The target presents a helical surface of mixed character: small hydrophobic patches of alanine, valine and proline lie among acidic side chains, with a few basic ones at the edges. A binder has to cover the greasy patches closely while giving the charged groups suitable partners, and a side chain that suits one patch may clash in charge or size with its neighbor. The target is the N-terminal domain of the co-chaperone DjlA from Alphaproteobacteria; DjlA proteins work with the chaperone DnaK. The binder is a nanobody, a single antibody domain that makes contact mainly through three loops, CDR1, CDR2 and CDR3. Structures and binding effects here all come from computer prediction; they are plausible estimates, and none has been tested by experiment.

Target sequence: MPSPVQDALIELMIVAASSDTTMTERELARIESLVGRLPVFEDFDMHRIAEVANACADKINGNGGFEEVVEAAIAAVPQKLQDTAYSLAVEVIASDLHTSQEELRFLEFMRDHLRLDRLTTAAIETAARARHRRLPDTLTQG

Starting nanobody sequence: DVQLQASGGGSVQAGGSLRLSCVASQNIFSLYAMGWYRQVPGSQRERVALIGVDRIAYAGSVEGRFTISRDNAKNSIYLQMNNLKPEDSAVYYCRAFTTNSYWGQGTQVTVSS

Folding the sequences together gives this model.
């Protein structure tokens, strides 16, 4: 029996990675990297990631669109893992060189539906920004 | 395979109440999100209620009148519909949000003026 929480977390990452367009093989590979490393996905069968992604796409293309799928995925996440869910979405979005308006709106949608205080979401965002900085060209500054 | 069976539809006057039930063939309700949807001929299905692990949500048009609930021991969800209006007339479906999505067969609700 699949783990509905692990599947829901993966679905949220899939939507985060493709909030403005379709899901690509490159975006799937990135999600595979996260699933392979993080403790919340311990014992998850990596071969099932493609299954989850395809099922997610089918649900989005069916009745209700991506907002319905995202709300249902959030509803499947217990309260104690809602910071994990937000952190994963932020991690996927923060790894891009440019954050699009669609990605920002997706994060706002998540915040509206999760039960997280603003200190927690700000800390998650700040930590992700810190991890994804490039070395500045201005290392000659100073 | 998950099979869902919805029941409890019928005809009532405006202002009346009905209670819908949805039974799953497998023990999935404690871990999954479930929803009630309705459809008027010629339109897409709309979600009227969602129940998850720690969250319940309603469409604005039914909030305060409809209540979704779950009985994990019976593999069932319910929709209590109070103060029914003619615009609530539709075929009602339940849906399970596993990795895939499963739909029950519909149950007709008809609200007369």
């Amino acid at each position: 029996m699949p783990s509905p929480v692990q599947d829901a977390l993966i679905e949220l990452m899939i939507v985060a990675a493709s909030s403005d367009t379709t899901m690509t093989e490159r975006e799937l590979a990135r999600i595979e990297s996260l699933v392979g490393r993080l403790p919340v996905f311990e014992d998850f069968d990596m071969h099932r990631i493609a299954e989850v992604a395809n099922a997610c796409a089918d649900k989005i293309n069916g009745n209700g669109g991506f907002e319905e799928v995202v709300e249902a995925a959030i509803a499947a996440v217990p309260q104690k893992l809602q910071d994990t869910a937000y952190s994963l979405a932020v991690e996927v979005i923060a790894s891009d060189l440019h954050t699009s308006q669609e990605e920002l709106r997706f994060l706002e949608f998540m915040r509206d539906h999760l039960r997280l205080d603003r200190l927690t979401t700000a800390a998650i965002e700040t930590a992700a920004r810190a991890r994804h900085r490039r070395l500045p060209d201005t290392l000659t500054q100073g | 395979d998950v099979q869902l069976q919805a029941s409890g539809g019928g005809s009532v006057q405006a202002g009346g109440s009905l209670r819908l039930s949805c039974v799953a063939s497998q023990n999935i309700f404690s871990l999954y999100a479930m929803g009630w949807y309705r459809q008027v001929p010629g339109s897409q299905r709309e979600r009227v209620a969602l129940i998850g692990v720690d969250r319940i949500a309603y469409a604005g048009s039914v909030e305060g009148r409809f209540t979704i609930s779950r009985d994990n021991a019976k593999n069932s969800i319910y929709l209590q519909m109070n103060n029914l209006k003619p615009e609530d007339s539709a075929v009602y479906y339940c849906r399970a949000f596993t990795t895939n999505s499963y739909w029950g067969q519909g149950t007709q609700v008809t609200v007369s003026s």

Residues are numbered sequentially along each chain, not by an antibody numbering scheme. In the starting model, CDR1 residues L31 and Y32 rest against target P4, and A33 against target A72. Framework residue R47 forms a salt bridge with target E71, while Y37 hydrogen-bonds to target E68. CDR2 runs along target A75, A76 and P78, reaching Q79, H113 and R115. In CDR3, R95 forms a salt bridge with target E68, F97 covers E68 and A72, and T98, T99 and S101 gather around K59, with T99 also reaching D7 and V52.

Variant 1: D54Q with S101D

The substitutions D54Q in CDR2 and S101D in CDR3 together score far below the starting design in predicted binding, so neither is kept. In the start, the D54 side chain hydrogen-bonds to the backbone of target Q79, and its own backbone hydrogen-bonds to R115. S101 sits against target K59. With both changes the model no longer places the nanobody confidently, so the new contacts cannot be read. Glutamine is longer than aspartate and carries no charge, which may disturb the D54 contacts, but the pair does not show which substitution does the harm.

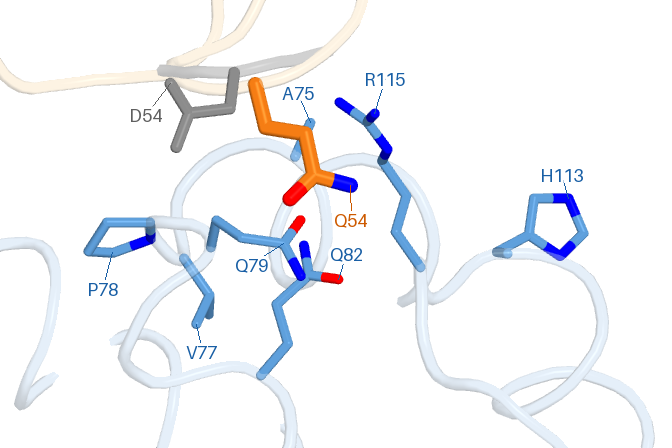
Close-up of D54Q in CDR2 near target Q79, P78 and R115, with the old side chain gray, the new one orange and the target's residues blue. The close-ups each come from a single predicted structure, whose polar contacts are dashed; some don't hold up in repeat predictions, and the text doesn't count them.

Variant 2: A57K

The single substitution A57K, in CDR2, is predicted to improve binding, and it is carried forward as the current lead. A57 has no lasting contact with the target. K57 forms a salt bridge with target E71 and a hydrogen bond to H113. There is a small cost nearby, where R55 gives up its contact with the H113 side chain and comes close to the like-charged R115. The likely reason for the net gain is that a positive charge now faces an acidic residue where the binder previously offered only a methyl group.

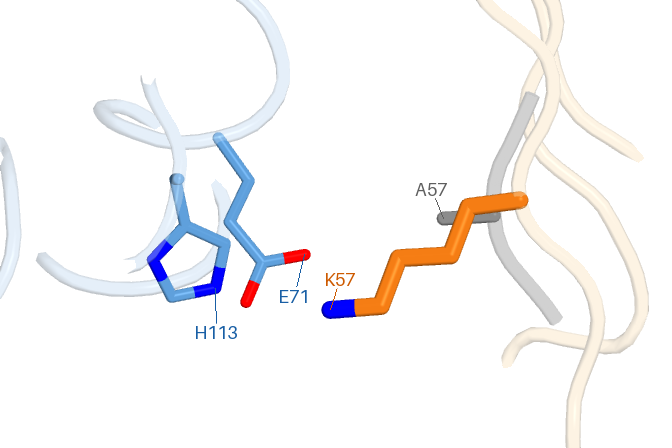
Close-up of A57K in CDR2 beside target E71 and H113.

Variant 3: L50T with T99Y

Pairing L50T in CDR2 with T99Y in CDR3 is predicted to be strongly deleterious, and the current lead stays as it was. In that lead, L50 lies against target E71 and A75. T99 hydrogen-bonds to D7 and R48, rests on V52, and has a backbone hydrogen bond to K59. Once both residues change, the predicted placement becomes unreliable. Tyrosine is much larger than threonine and may be too bulky for the space among these target residues; the loss of leucine's hydrophobic surface could matter as well, and the pair cannot separate the two.

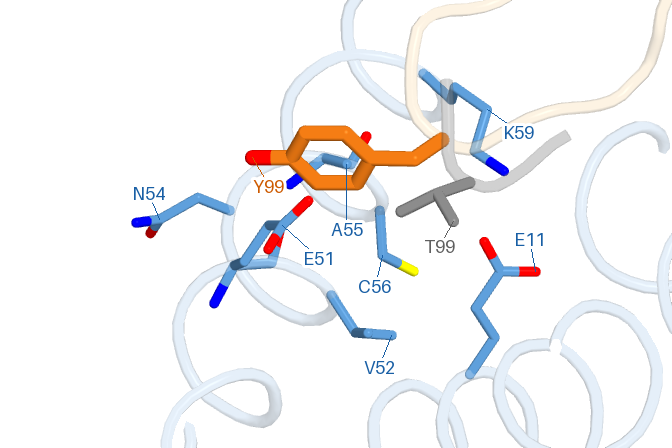
Close-up of T99Y in CDR3, laid onto the earlier design's pose, near target V52, E51 and K59.

Variant 4: S101E

With S101E alone, in CDR3, computed binding goes down, and serine is retained. S101 rests against target K59, and E101 still does. An acid beside a lysine might look like an easy gain, yet the model shows no salt bridge between them. Elsewhere, CDR1 residue A33 loses its contact with target A72. These contacts only partly account for the drop; the larger, charged side chain may simply fit less comfortably than serine.

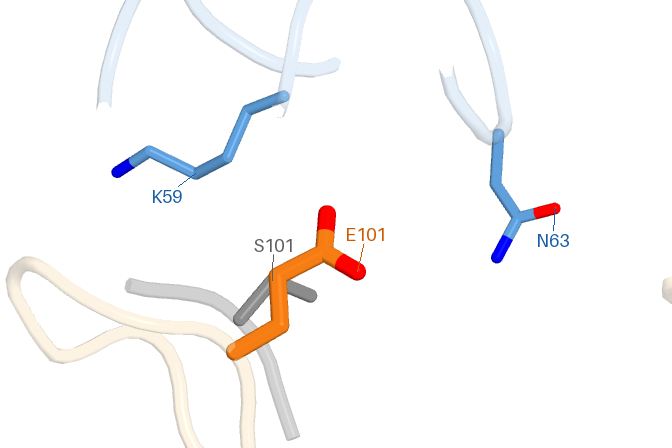
Close-up of S101E in CDR3 near target K59 and N63.

Variant 5: K57E

Reversing the charge at position 57 with K57E impairs predicted binding, so K57 remains in the lead. The lysine's salt bridge with target E71 and its hydrogen bond to H113 both disappear, and E57 makes no steady contact in their place. Y32 picks up a contact with target D7, while A33 again comes away from A72. The plain inference is charge: glutamate would sit near another acid, E71, where lysine sat near its opposite.

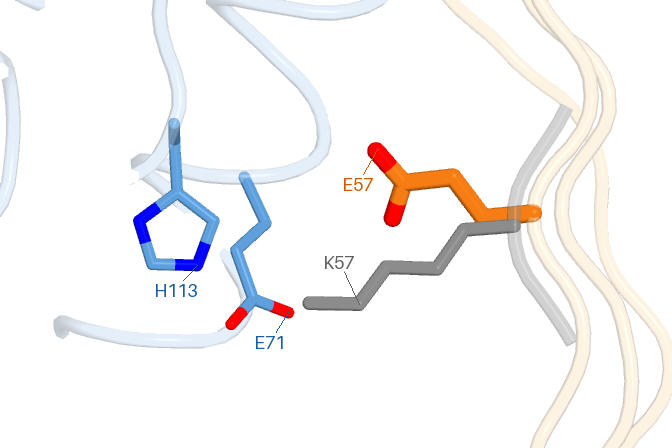
Close-up of K57E in CDR2 beside target E71 and H113.

Variant 6: G52V

G52V, a single substitution in CDR2, scores far below the current lead and is not adopted. G52 has only marginal contact with target A75, so little direct interaction is at stake. Even so, the model loses confidence in the whole arrangement when valine is introduced. Glycine has no side chain, and the added bulk probably cannot be accommodated where the loop runs close to the target helix.

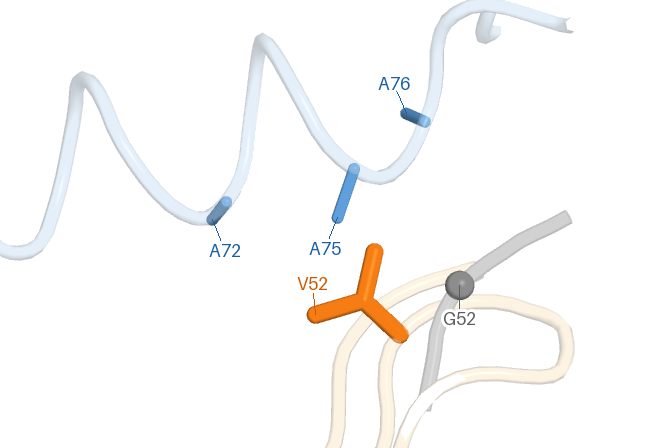
Close-up of G52V in CDR2 near target A72, A75 and A76.

Variant 7: D54H

D54H, tested alone in CDR2, is predicted to be strongly deleterious, and D54 stays. The aspartate side chain holds the backbone of target Q79, and the residue's backbone holds R115; with histidine, no dependable placement remains to show what replaces them. Because this is a single change, the loss belongs to position 54. The inference that fits both D54Q and D54H is that the site prefers a small, acidic side chain, since both replacements are larger and lack the carboxylate.

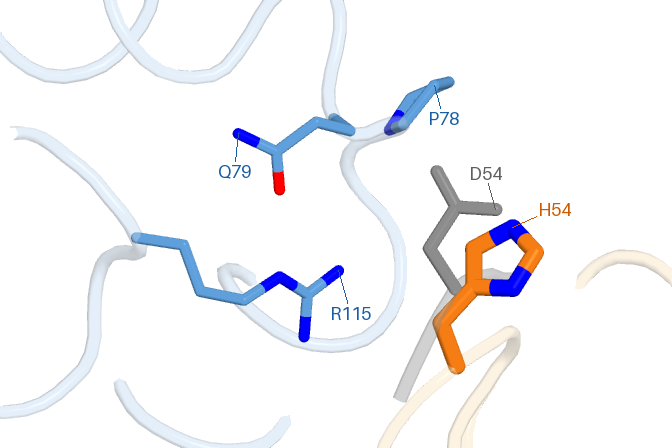
Close-up of D54H in CDR2 near target P78, Q79 and R115.

Variant 8: R55Y with T98R

The combination of R55Y in CDR2 and T98R in CDR3 scores below the current lead, which is left unchanged. In the lead, R55 rests on target A75 and its side chain hydrogen-bonds to the backbone of H113, although it lies close to the like-charged R115. Y55 appears well placed: it hydrogen-bonds to E71 and contacts E71, I74, A75 and H113. R98 keeps the backbone hydrogen bond to K59 that T98 makes. Meanwhile A33 loses target A72, and S101 loses K59. One possible reason for the decline is the extra positive charge that R98 brings near K59, but the paired design leaves this open.

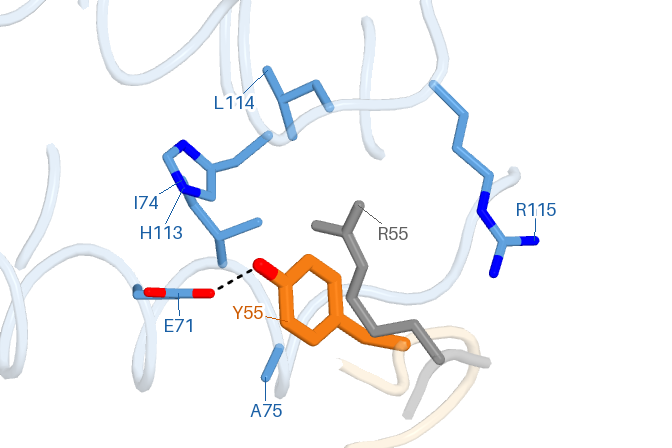
Close-up of R55Y in CDR2 near target E71, I74, A75 and H113.

Variant 9: V53N with N100D

V53N in CDR2 and N100D in CDR3 are together predicted to impair binding severely, and neither enters the lead. V53 covers target A76 and P78, and its backbone pairs with that of A75 through a hydrogen bond. N100 only grazes A55 and K59. The changed design has no trustworthy placement. A polar asparagine is a poor match for the hydrophobic surface that V53 covers, which may explain much of the loss, though the contribution of D100 is not isolated.

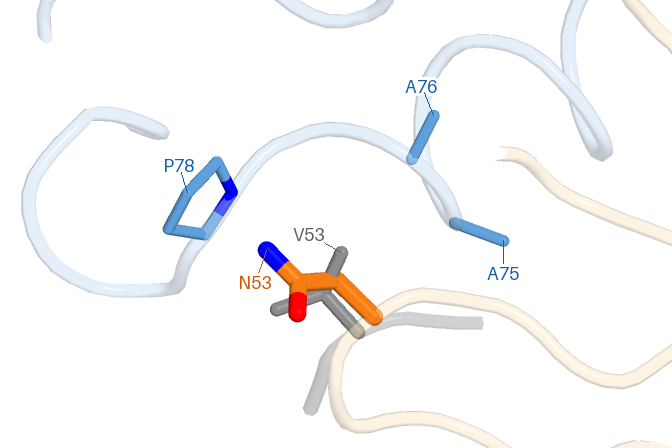
Close-up of V53N in CDR2 near target A75, A76 and P78.

Variant 10: R55Q with N100Y

Computed binding goes up when R55Q in CDR2 is combined with N100Y in CDR3, and both substitutions join the current lead. Q55 keeps the contact with target A75 but gives up the hydrogen bond to the backbone of H113, along with the arginine's uncomfortable closeness to R115. Y100 replaces a glancing asparagine with a hydrogen bond to E51 and contacts with E51 and A55. K57 loses its hydrogen bond to H113. The new tyrosine contacts offer a reasonable explanation, since its ring adds surface and its hydroxyl can hydrogen-bond, but the gain belongs to the pair.

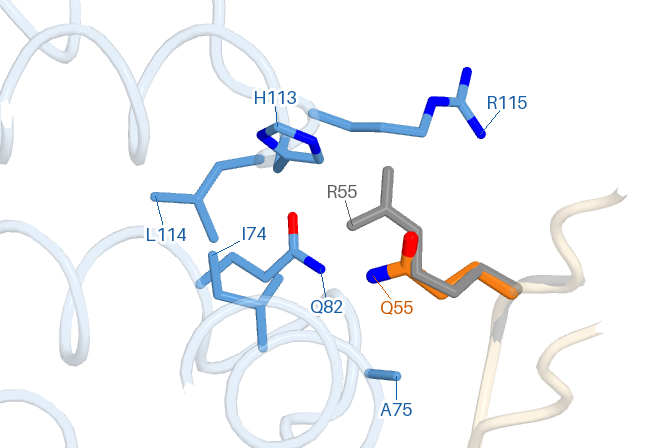
Close-up of R55Q in CDR2 near target A75, H113 and R115.

Variant 11: Q55R with Y100D

Restoring arginine with Q55R while introducing Y100D in CDR3 scores far below the current lead, so Q55 and Y100 are kept. Q55 rests on target A75, and Y100 hydrogen-bonds to E51 while also contacting A55. Neither new residue can be placed with confidence. Arginine at position 55 is compatible with a well-defined pose in earlier leads, so suspicion falls more on D100, which would put an acid near target E51. That remains an inference, because the two changes are made together.

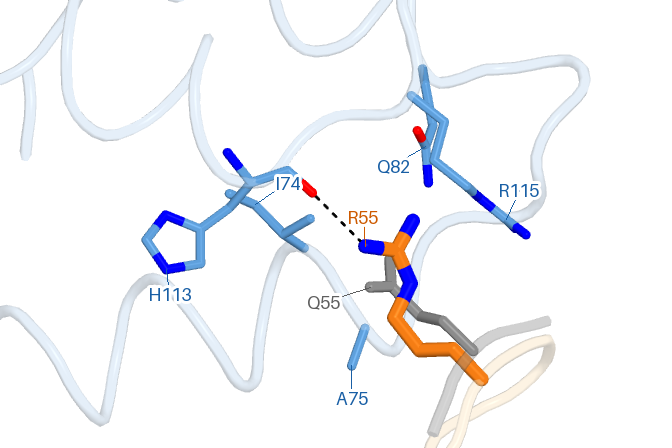
Close-up of Q55R in CDR2 near target A75, H113 and R115.

Variant 12: Y32I with K57N

Y32I in CDR1 and K57N in CDR2 are jointly predicted to be strongly deleterious, and the lead does not change. Y32 rests on target P4; I32 does the same and adds A76. K57, which by now has only light contact with E71 and H113, becomes an asparagine that grazes E71 alone. Losing a positive charge near an acid may contribute, but the modelled contacts do not explain so large a drop.

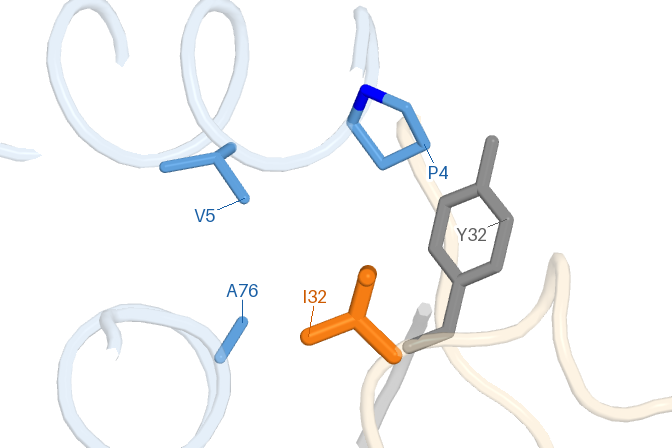
Close-up of Y32I in CDR1 near target P4, V5 and A76.

Variant 13: Y32L with T99I

Y32L in CDR1 together with T99I in CDR3 is predicted to be beneficial, and both substitutions are carried into the current lead. Where Y32 touches only target P4, L32 reaches P4, A8 and A76. T99 has a hydrogen bond to D7 and a contact with V52; I99 gives up that hydrogen bond but spreads over D7, E51, V52 and A55. The backbone hydrogen bond from position 99 to K59 survives. Two contacts are lost elsewhere, Y100 against E51 and W103 against N63. Greater hydrophobic contact with small, nonpolar target residues is the likely reason, shared between two positions that are not tested separately.

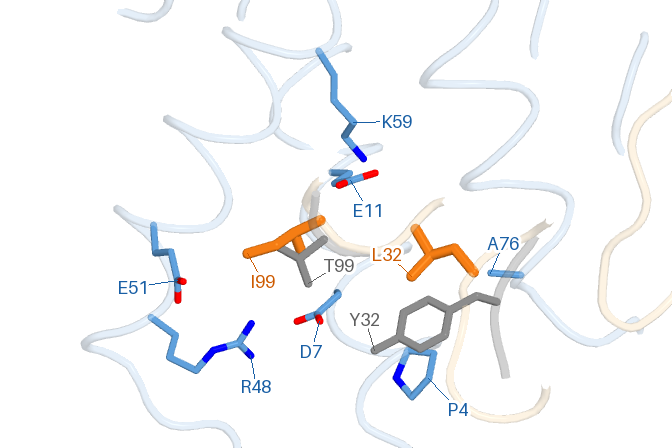
Close-up of Y32L and T99I near target P4 and A76, and D7 and E51, respectively.

Variant 14: R95N with T98N

Replacing two CDR3 residues, through R95N and T98N, scores far below the current lead, and both originals stay. R95 forms a salt bridge with target E68, while T98 contributes a backbone hydrogen bond to K59. With two asparagines the predicted complex loses its definition. Asparagine has no charge with which to answer E68, so losing the salt bridge is a plausible cause, but T98N could also contribute.

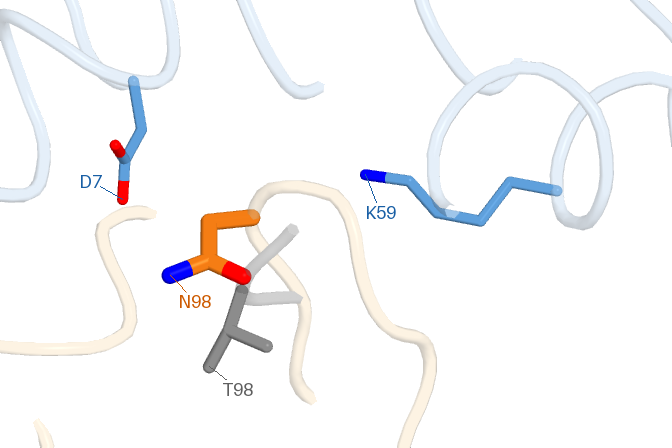
Close-up of T98N in CDR3, laid onto the earlier design's pose, near target D7 and K59.

Variant 15: L31A with R95L

L31A in CDR1 and R95L in CDR3 together lower predicted binding by a large margin, and the lead is retained. Position 31 changes little, since leucine and alanine both have slight contact with target P4. At position 95 the salt bridge with E68 is gone, and L95 finds no steady contact. Framework residue R45 forms a salt bridge with E68 instead, L50 gains A75 and D54 gains P78, while Y37 loses its hydrogen bond to E68. The contacts point toward the loss of arginine's charge as the main problem, and the substitute salt bridge from R45 evidently does not make up for it.

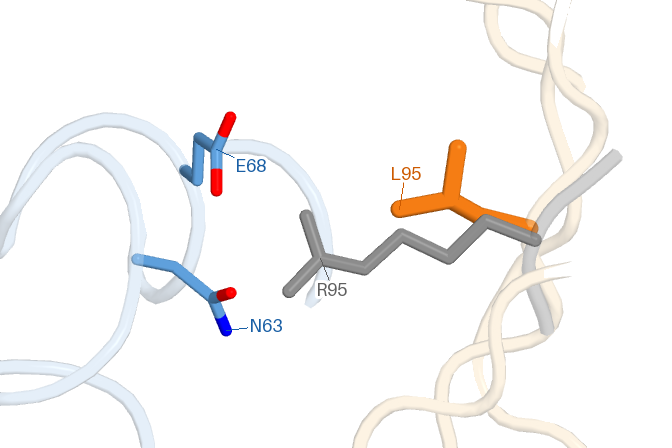
Close-up of R95L in CDR3 near target E68 and N63.

Variant 16: L32N with F97Y

L32N in CDR1 and F97Y in CDR3 are predicted to impair binding as a pair, so L32 and F97 remain. N32 still touches target P4 and A76 but loses A8. Y97 keeps the contact with A72 that F97 makes. L50 moves from E71 to A75, and Y100 regains E51, but A33 loses A72 and S101 loses K59. Polar asparagine suits this hydrophobic patch less well than leucine, a likely part of the decline; any effect of the added hydroxyl at position 97 is not separable.

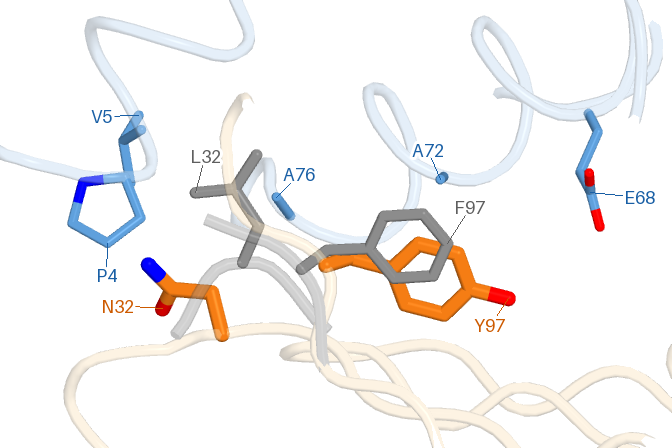
Close-up of L32N and F97Y near target P4, A76 and A72, with the old binder laid onto the new pose.

Variant 17: K57L with I99V

K57L in CDR2 and I99V in CDR3 are predicted to be neutral together, and the current lead is kept without them. K57 now rests against target H113, and L57 contacts both H113 and E71. V99 holds D7, V52 and A55 and keeps the backbone hydrogen bond to K59, but the smaller side chain no longer reaches E51. Y37 also loses its hydrogen bond to E68. Small gains and losses may offset one another, though the pair could also hide opposing effects.

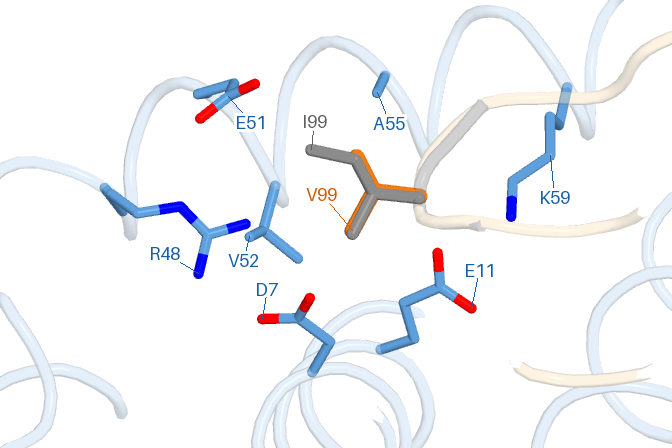
Close-up of I99V in CDR3 near target D7, E51, V52 and A55.

The final design

The best design is the lead established by Y32L with T99I. It differs from the start by Y32L, R55Q, A57K, T99I and N100Y, and its predicted binding is far better than that of the start, with a confidently modelled interface.

Final nanobody sequence: DVQLQASGGGSVQAGGSLRLSCVASQNIFSLLAMGWYRQVPGSQRERVALIGVDQIKYAGSVEGRFTISRDNAKNSIYLQMNNLKPEDSAVYYCRAFTIYSYWGQGTQVTVSS

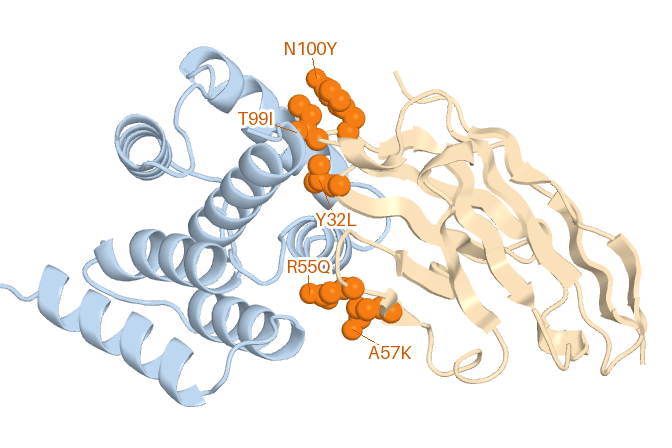
The whole final complex, with the target pale blue, the binder pale orange and the side chains that differ from the start shown as orange spheres.

What this target wants from a binder

The predictions favor a binder that matches the site patch by patch. The clearest evidence comes from single substitutions in CDR2. Position 54 calls for aspartate, which holds the backbone of target Q79, and position 52 for glycine, where added bulk is poorly tolerated. At position 57, lysine is favored over alanine and glutamate beside target E71. That preference may soften as the rest of the interface changes, since leucine there is neutral when paired with I99V.

Other lessons rest on paired changes and are less certain. Hydrophobic side chains appear to suit position 32, facing P4, A8 and A76, and position 99, facing V52 and A55. Leucine and isoleucine are the favored choices, with valine a possible alternative at 99. Shape may matter too, because the variant with isoleucine at 32 fares badly. Valine at 53 and leucine at 50 also look worth keeping against the alanine-rich surface. Tyrosine at position 100 is a promising partner for E51, whereas both designs with aspartate there score far lower.

Arginine at position 95 appears important for its salt bridge with E68: both designs that replace it are strongly disfavored. At position 101, serine is preferred to glutamate, so an opposite charge near K59 is not automatically useful. Position 55 is harder to read, although glutamine is compatible with the best design. Overall, the predictions favor keeping acids away from E51 and E71, polar groups off the hydrophobic patches, and extra bulk out of the tight part of CDR2.